An asparagine on one helix of this bacterial rRNA maturation factor sits at the heart of the binding site. Its amide can both donate and accept hydrogen bonds, and both helices of a 78-residue minibinder reach it.

The target sequence is: MIKVNVYKQSNYPIKATKIKAVVQLVLEKNGIMSDSTVEVALVGRKKIAELAMSYLGESEQVAGEHPVLAFPDSEIDQPFIYQPGHDLYLGEIIIGYPKAVETANTSGKLVEQVVLELAEHGALHLAGIHHD

The starting binder is: QKLTKEEALEEAKELHKRRMRILAINMAALLQPYENDPNPSEEAKEKIEEAYEIGRRSHKTIIKEYKEEKAEIIKEYQ

All structures and outcomes here are computed, and none has been confirmed by experiment.

That asparagine, the target's Asn105, hydrogen bonds with binder Asn26 on the first helix and Ser58 on the second. Nearby, the target offers a nonpolar patch at Tyr97, Pro98 and Val101, and a loop from Gly108 to Leu110. Binder Arg57 forms a salt bridge with target Glu102. Every mutation below is in the binder, and each design is compared with the parent sequence, the best one so far.

## Positions 2, 23 and 64

What does p.Lys2Arg/p.Leu23Phe/p.Lys64Glu do? The design scores above the start and becomes the parent sequence. Only position 23 keeps steady contact with the target, where phenylalanine replaces leucine against Asn105. Elsewhere, binder Leu30, Gln32 and Glu50 gain contacts with target Pro98, Pro13 and Arg45, respectively. A flat ring may suit the flat amide, but the three mutations arrive together, so none can take the credit.

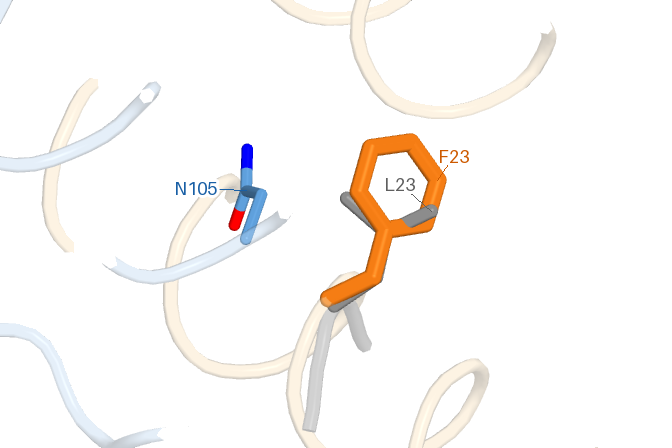
The p.Leu23Phe mutation beside target Asn105, with the old side chain gray, the new one orange and target residues blue. The close-ups each come from a single predicted structure, whose polar contacts are dashed; only those that persist from model to model count as bonds in the text.

## Position 76

How does p.Glu76Arg, near the binder's C-terminus, fare? Predicted affinity falls, and glutamate stays. Neither side chain holds a contact with the target, so the contacts offer no explanation for the cost of this charge reversal.

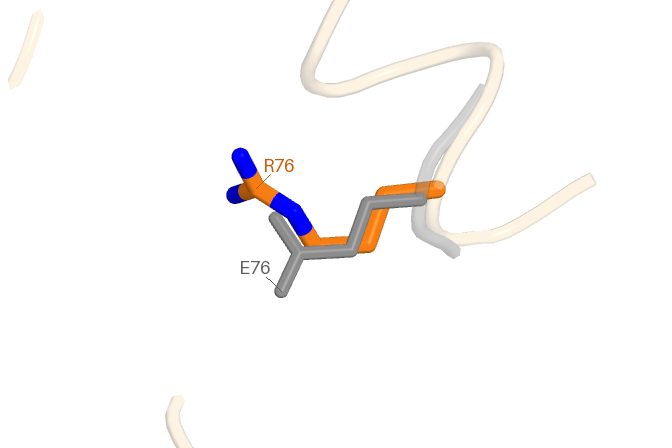
The p.Glu76Arg mutation, with the old binder laid onto the new pose and no target residue close enough to draw.

## Valine at 30

What happens with p.Leu30Val, facing the nonpolar patch? The score hardly moves, and the parent sequence stands. Leucine spans target Tyr97, Pro98 and Val101, while the shorter valine reaches only Val101. Other contacts reshuffle, with binder Pro33 replacing Gln32 against target Pro13, which may offset the loss.

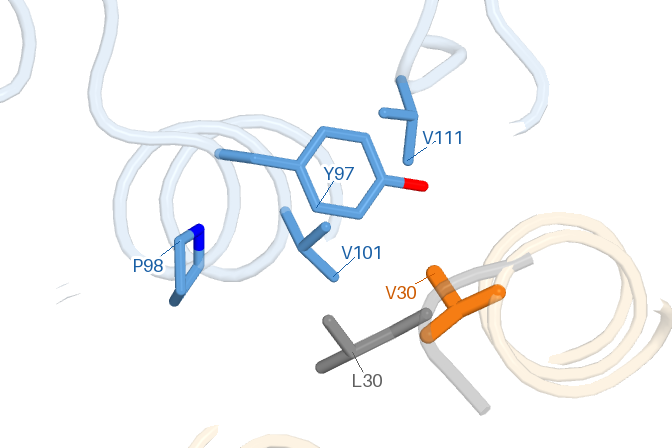
The p.Leu30Val mutation with target Tyr97, Pro98, Val101 and Val111.

## Position 27

Can leucine stand in for methionine in p.Met27Leu? The design scores far below the parent sequence. Met27 only grazes target Val101 and Asn105, yet with leucine the model cannot place the binder reliably. Such light contact does not explain the drop, though a flexible, unbranched side chain may fit where a branched one cannot.

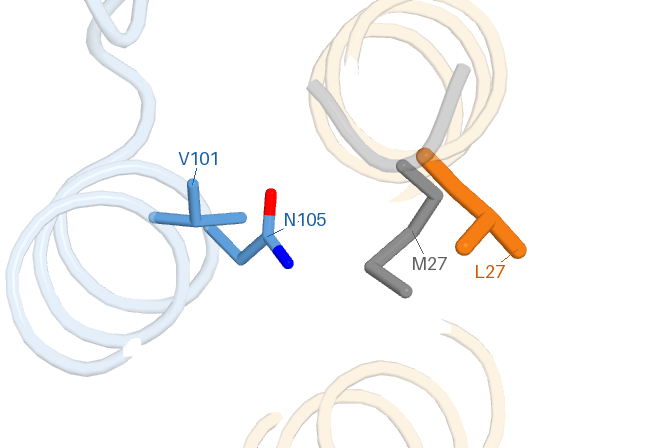
The p.Met27Leu mutation with target Val101 and Asn105.

## Position 33

What does p.Pro33Lys do at the far end of the first helix? By the model, the binder is much less likely to bind, and its position becomes uncertain. Pro33 lightly brushes target Asn11 and Tyr12. Its rigid ring may shape the end of the helix in a way that a long, charged lysine cannot.

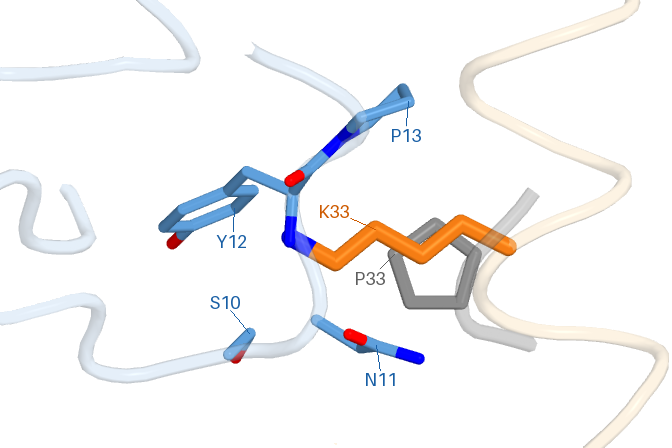
The p.Pro33Lys variant laid onto the earlier pose, with target Ser10, Asn11, Tyr12 and Pro13.

## Positions 19, 26 and 50

How does p.Arg19Lys/p.Asn26Asp/p.Glu50Arg compare? Predicted affinity falls steeply, and no dependable pose emerges. In the parent sequence, Arg19 hydrogen bonds to the backbone of target Thr106, Asn26 bonds to target Asn105 and the backbone of Lys109 and Val111, and Glu50 rests against target Arg45. Any of the changes could be responsible, including the positive charge now brought toward Arg45.

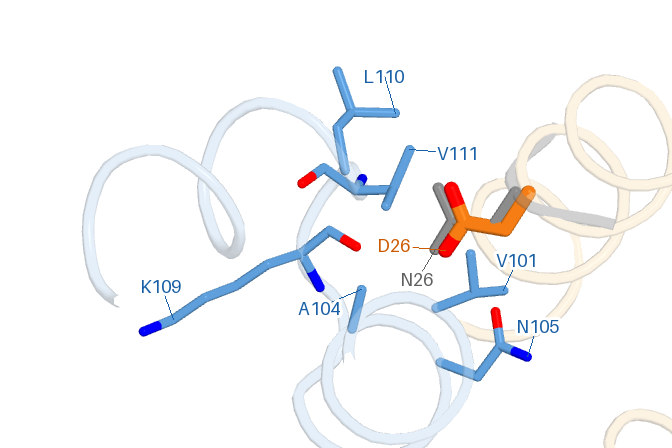
The p.Asn26Asp mutation laid onto the earlier pose, with target Val101, Ala104, Asn105, Lys109, Leu110 and Val111.

## Phenylalanine at 30

What comes of p.Leu30Phe? It scores about level with the parent sequence, so leucine remains. The ring covers the same target residues, Tyr97, Pro98 and Val101. The patch apparently has room for more bulk without rewarding it.

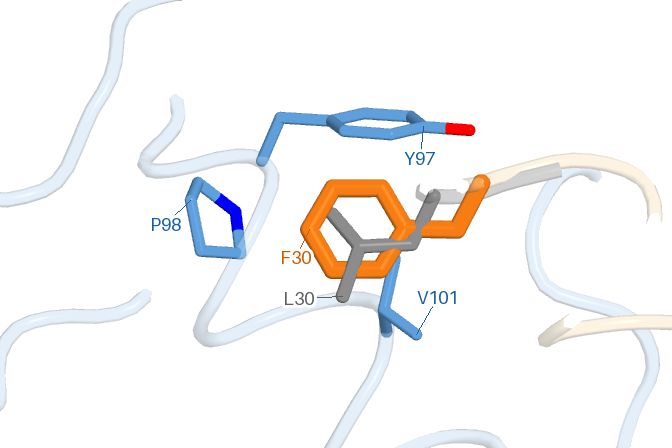
The p.Leu30Phe mutation with target Tyr97, Pro98 and Val101.

## Positions 19, 23 and 54

What is the effect of p.Arg19Glu/p.Phe23Ile/p.Ile54Phe? The score drops sharply, and the model loses confidence in the complex. Glutamate cannot donate Arg19's hydrogen bond to target Thr106, isoleucine removes the ring beside target Asn105, and phenylalanine adds bulk where Ile54 meets target Pro98 and Glu102. Their separate effects cannot be untangled.

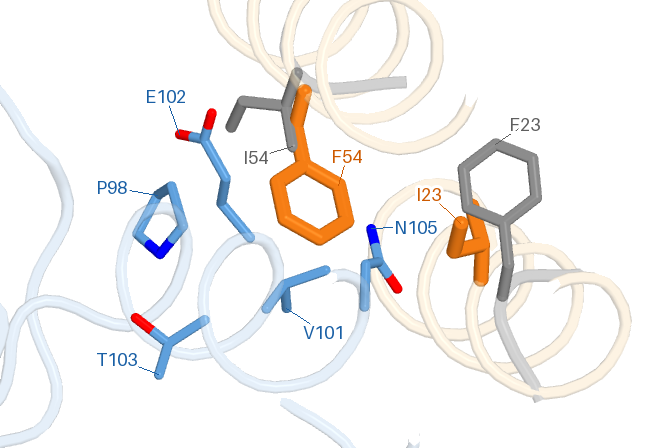
The p.Ile54Phe and p.Phe23Ile mutations laid onto the earlier pose, with target Pro98, Val101, Glu102, Thr103 and Asn105.

## Position 25

How does the first helix take p.Ile25Glu? Predicted affinity plunges, with no convincing placement of the binder. Ile25 lies against target Leu110, one hydrocarbon side chain on another. A carboxylate there would probably give up water without finding a polar partner.

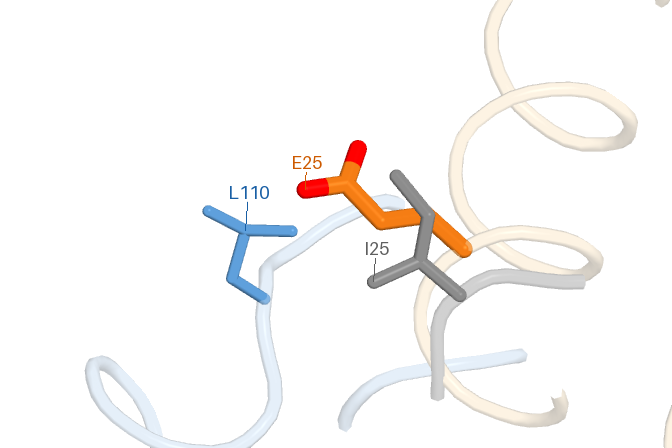
The p.Ile25Glu mutation with target Leu110.

## Position 26

What does p.Asn26Asp do alone? It scores far below the parent sequence and again leaves the pose unresolved. Asn26 hydrogen bonds to target Asn105 and the backbone of Lys109 and Val111, while nestling against Leu110 and Val111. Aspartate has nearly the same shape, but its charged side chain cannot donate hydrogen bonds, which probably breaks this network. This mutation could by itself account for the earlier triple that contained it.

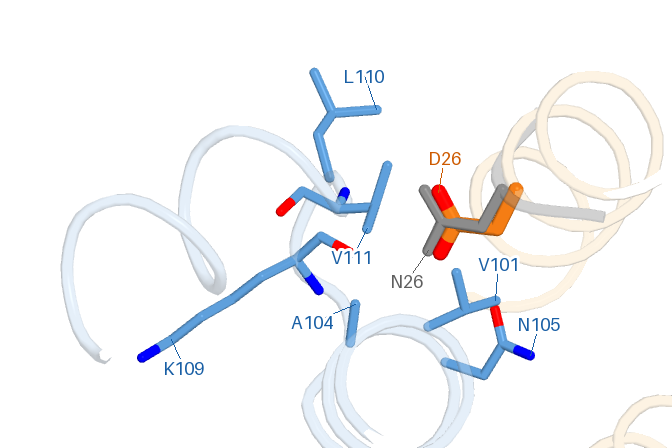
The lone p.Asn26Asp mutation laid onto the earlier pose, with target Val101, Ala104, Asn105, Lys109, Leu110 and Val111.

## Isoleucine at 30

Where does p.Leu30Ile land? It scores below the parent sequence. Isoleucine keeps target Tyr97 and Val101 but loses Pro98, and binder Ile25 slips off target Leu110. Valine shares those losses, and the same branching near the backbone, at no clear cost, so the contacts leave the difference unexplained.

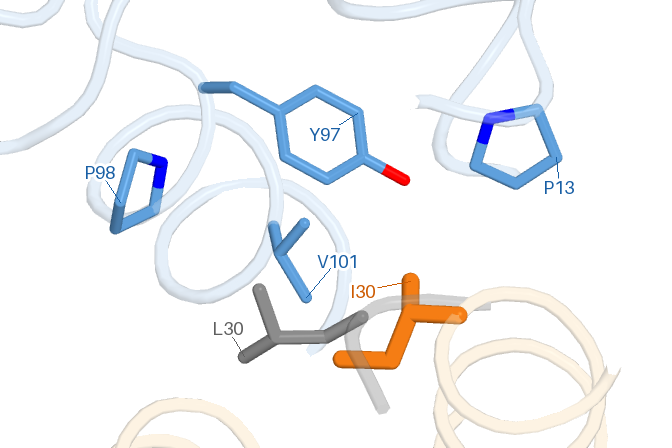
The p.Leu30Ile mutation with target Pro13, Tyr97, Pro98 and Val101.

## Position 61

What follows from p.Thr61Leu on the second helix? The binder becomes much less likely to bind, by the model. Leucine still touches target Thr106, as threonine does, but binder Leu30, Gln32 and Glu50 lose their contacts with target Pro98, Pro13 and Arg45. The larger side chain may act as a wedge, loosening the other end of the interface.

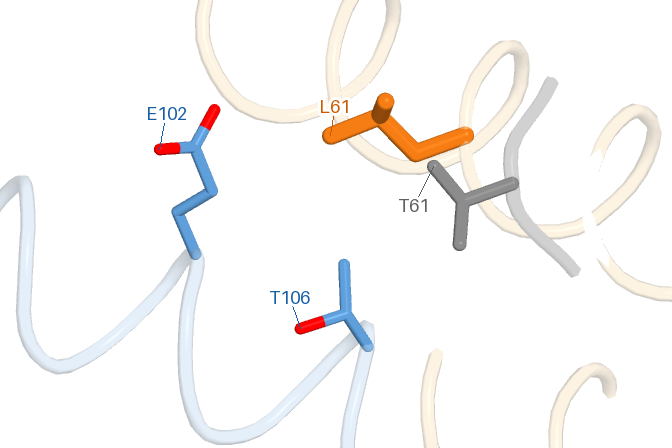
The p.Thr61Leu mutation with target Glu102 and Thr106.

## Position 24

What does p.Ala24Pro do in the middle of the first helix? Predicted affinity rises, and this becomes the parent sequence. Neither residue has a steady target contact, but binder Arg18 now meets target Gly108 and hydrogen bonds to its backbone, while binder Pro33 settles against target Tyr12. Proline usually disrupts helices. Here a small bend may bring both ends closer to the target.

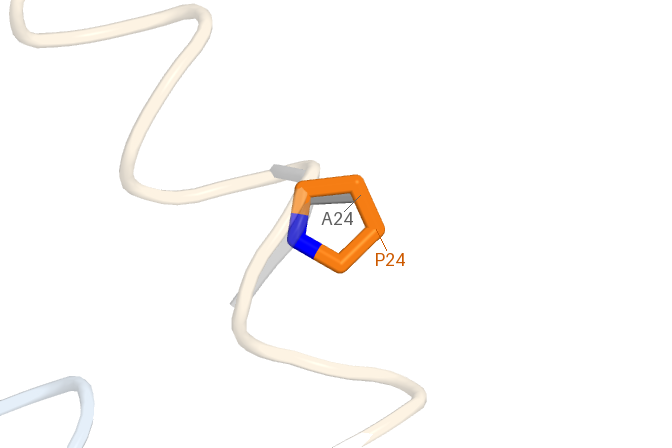
The p.Ala24Pro mutation, with no target residue close enough to draw.

## Position 54

Does p.Ile54Leu make a difference? The score is essentially unchanged, and isoleucine stays. Both isomers lie against target Pro98 and Glu102, suggesting that either hydrocarbon shape serves. Binder Glu50 loses touch with target Arg45 at no evident cost.

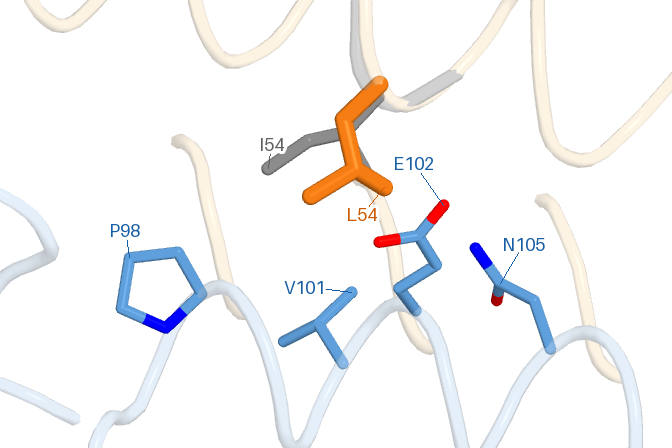
The p.Ile54Leu mutation with target Pro98, Val101, Glu102 and Asn105.

## Positions 30, 34 and 50

How does p.Leu30Ile/p.Tyr34Ile/p.Glu50Asp perform? It scores well below the parent sequence, a large drop. Position 30 loses target Pro98, position 34 its faint contact with target Ser10, and position 50 its contact with target Arg45. Binder Lys47 gains a hydrogen bond to Ser10, and binder Arg57 pairs with target Glu65 but nears the like-charged Lys99. Isoleucine at 30 was unfavorable alone and may contribute, though the others cannot be excused.

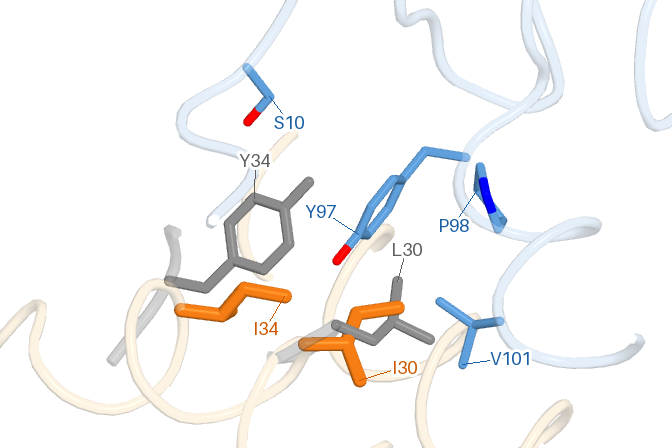
The p.Leu30Ile and p.Tyr34Ile mutations with target Ser10, Tyr97, Pro98 and Val101.

## Position 50

What happens when p.Glu50Gln removes a charge? Predicted affinity falls a long way. Glutamine has no lasting contact with target Arg45, the binder shifts, and its Ile22 and Asn26 no longer rest against target Gly108 and Val111, respectively. Other designs lose the Arg45 contact harmlessly, so negative charge near target Arg45 and Lys46 may matter more than direct touch.

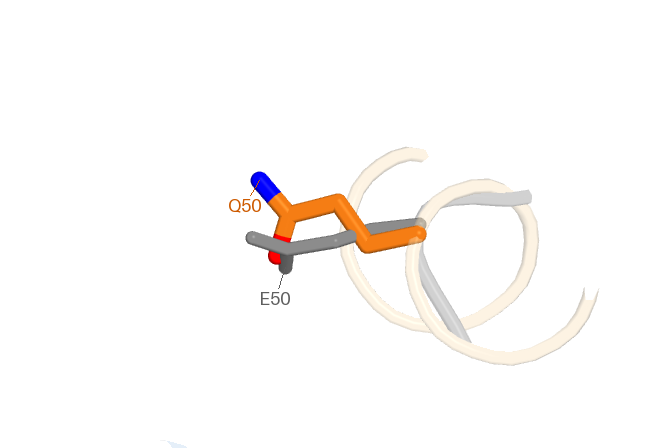
The p.Glu50Gln mutation, with the old binder laid onto the new pose and no target residue close enough to draw.

## Position 18

How does glutamine compare with arginine in p.Arg18Gln? By the model, binding is far less likely. Glutamine keeps both the contact with target Gly108 and the hydrogen bond to its backbone, so the contacts do not account for this. Arginine's charge or length may matter.

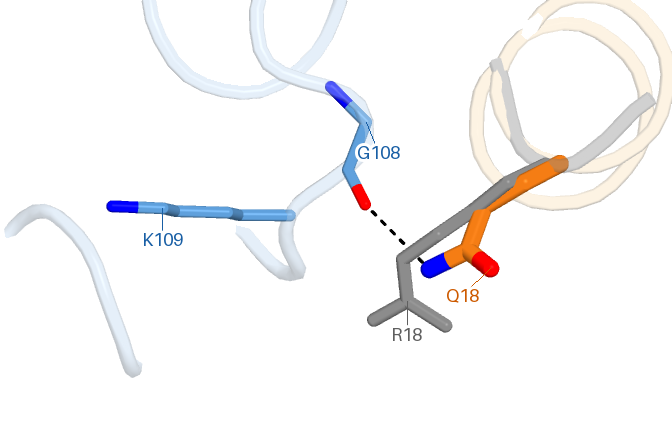
The p.Arg18Gln mutation with target Gly108 and Lys109.

## Positions 19, 22 and 50

What does p.Arg19Ser/p.Ile22Tyr/p.Glu50Asp bring? It roughly ties with the parent sequence and is not carried forward. Serine gives up the hydrogen bond to target Thr106, tyrosine covers target Gly108 to Leu110 as isoleucine does, and aspartate loses target Arg45 while staying negative. Binder Glu46 gains a salt bridge with target Lys46, and binder Ile62 reaches target Asn105, so gains may mask losses.

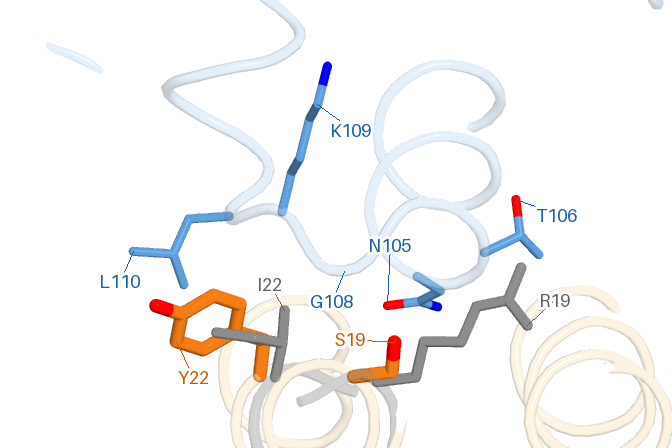
The p.Ile22Tyr and p.Arg19Ser mutations with target Asn105, Thr106, Gly108, Lys109 and Leu110.

## Position 47

What does the charge reversal p.Lys47Glu do? The design scores above the parent sequence and replaces it. Binder Lys47 skims target Lys46, whereas glutamate lightly touches target Gln9 and Ser10. With so little contact, the likeliest reason is relief of repulsion near the target's positive Arg45 and Lys46.

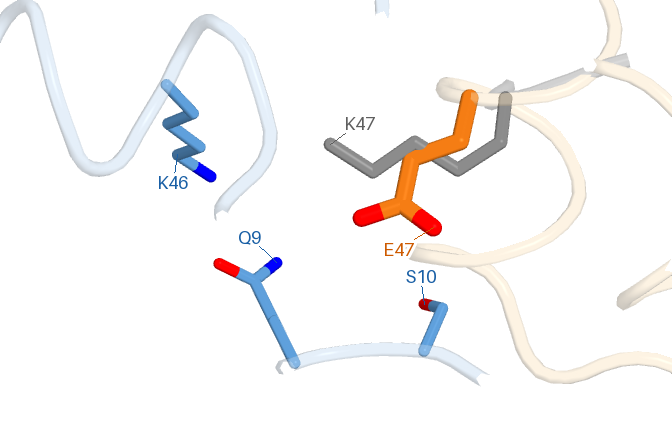
The p.Lys47Glu mutation with target Gln9, Ser10 and Lys46.

## What the target wants

The best design carries p.Lys2Arg/p.Leu23Phe/p.Ala24Pro/p.Lys47Glu/p.Lys64Glu. It scores far above the start, with a confidently predicted interface.

Its sequence is: QRLTKEEALEEAKELHKRRMRIFPINMAALLQPYENDPNPSEEAKEEIEEAYEIGRRSHKTIIEEYKEEKAEIIKEYQ

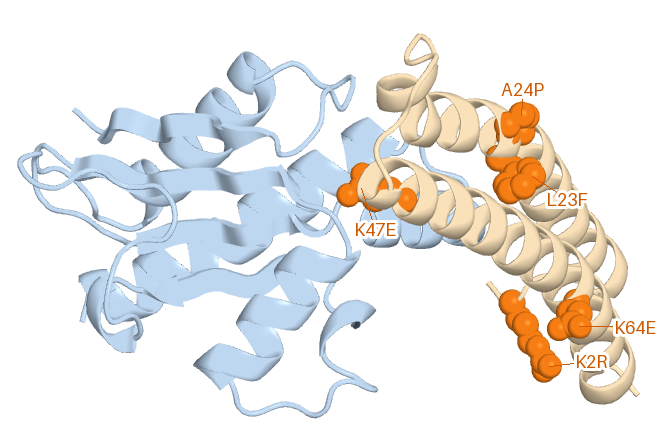
The final complex, with the target pale blue, the binder pale orange and side chains that differ from the start shown as orange spheres.

The predictions favor a neutral amide at binder position 26, bonding to target Asn105 and the backbone beyond it. Binder Phe23 and Ser58 also meet Asn105, and Arg57 pairs with target Glu102, though none is tested alone. Around this center, the model favors nonpolar side chains: isoleucine at 25 against target Leu110, leucine, valine or phenylalanine at 30 on the patch around target Val101, and isoleucine or leucine at 54 against target Pro98.

Toward the edges, it prefers arginine at binder position 18, threonine at 61, and negative charge at 47 and 50, near target Arg45 and Lys46. Pro24, Met27 and Pro33 in the binder matter more than their sparse contacts suggest, possibly through helix shape and fit.

The substitutions to avoid, by these predictions, are acids at 25 or 26, leucine at 27 or 61, isoleucine at 30, lysine at 33, glutamine at 18 or 50, and arginine at 76.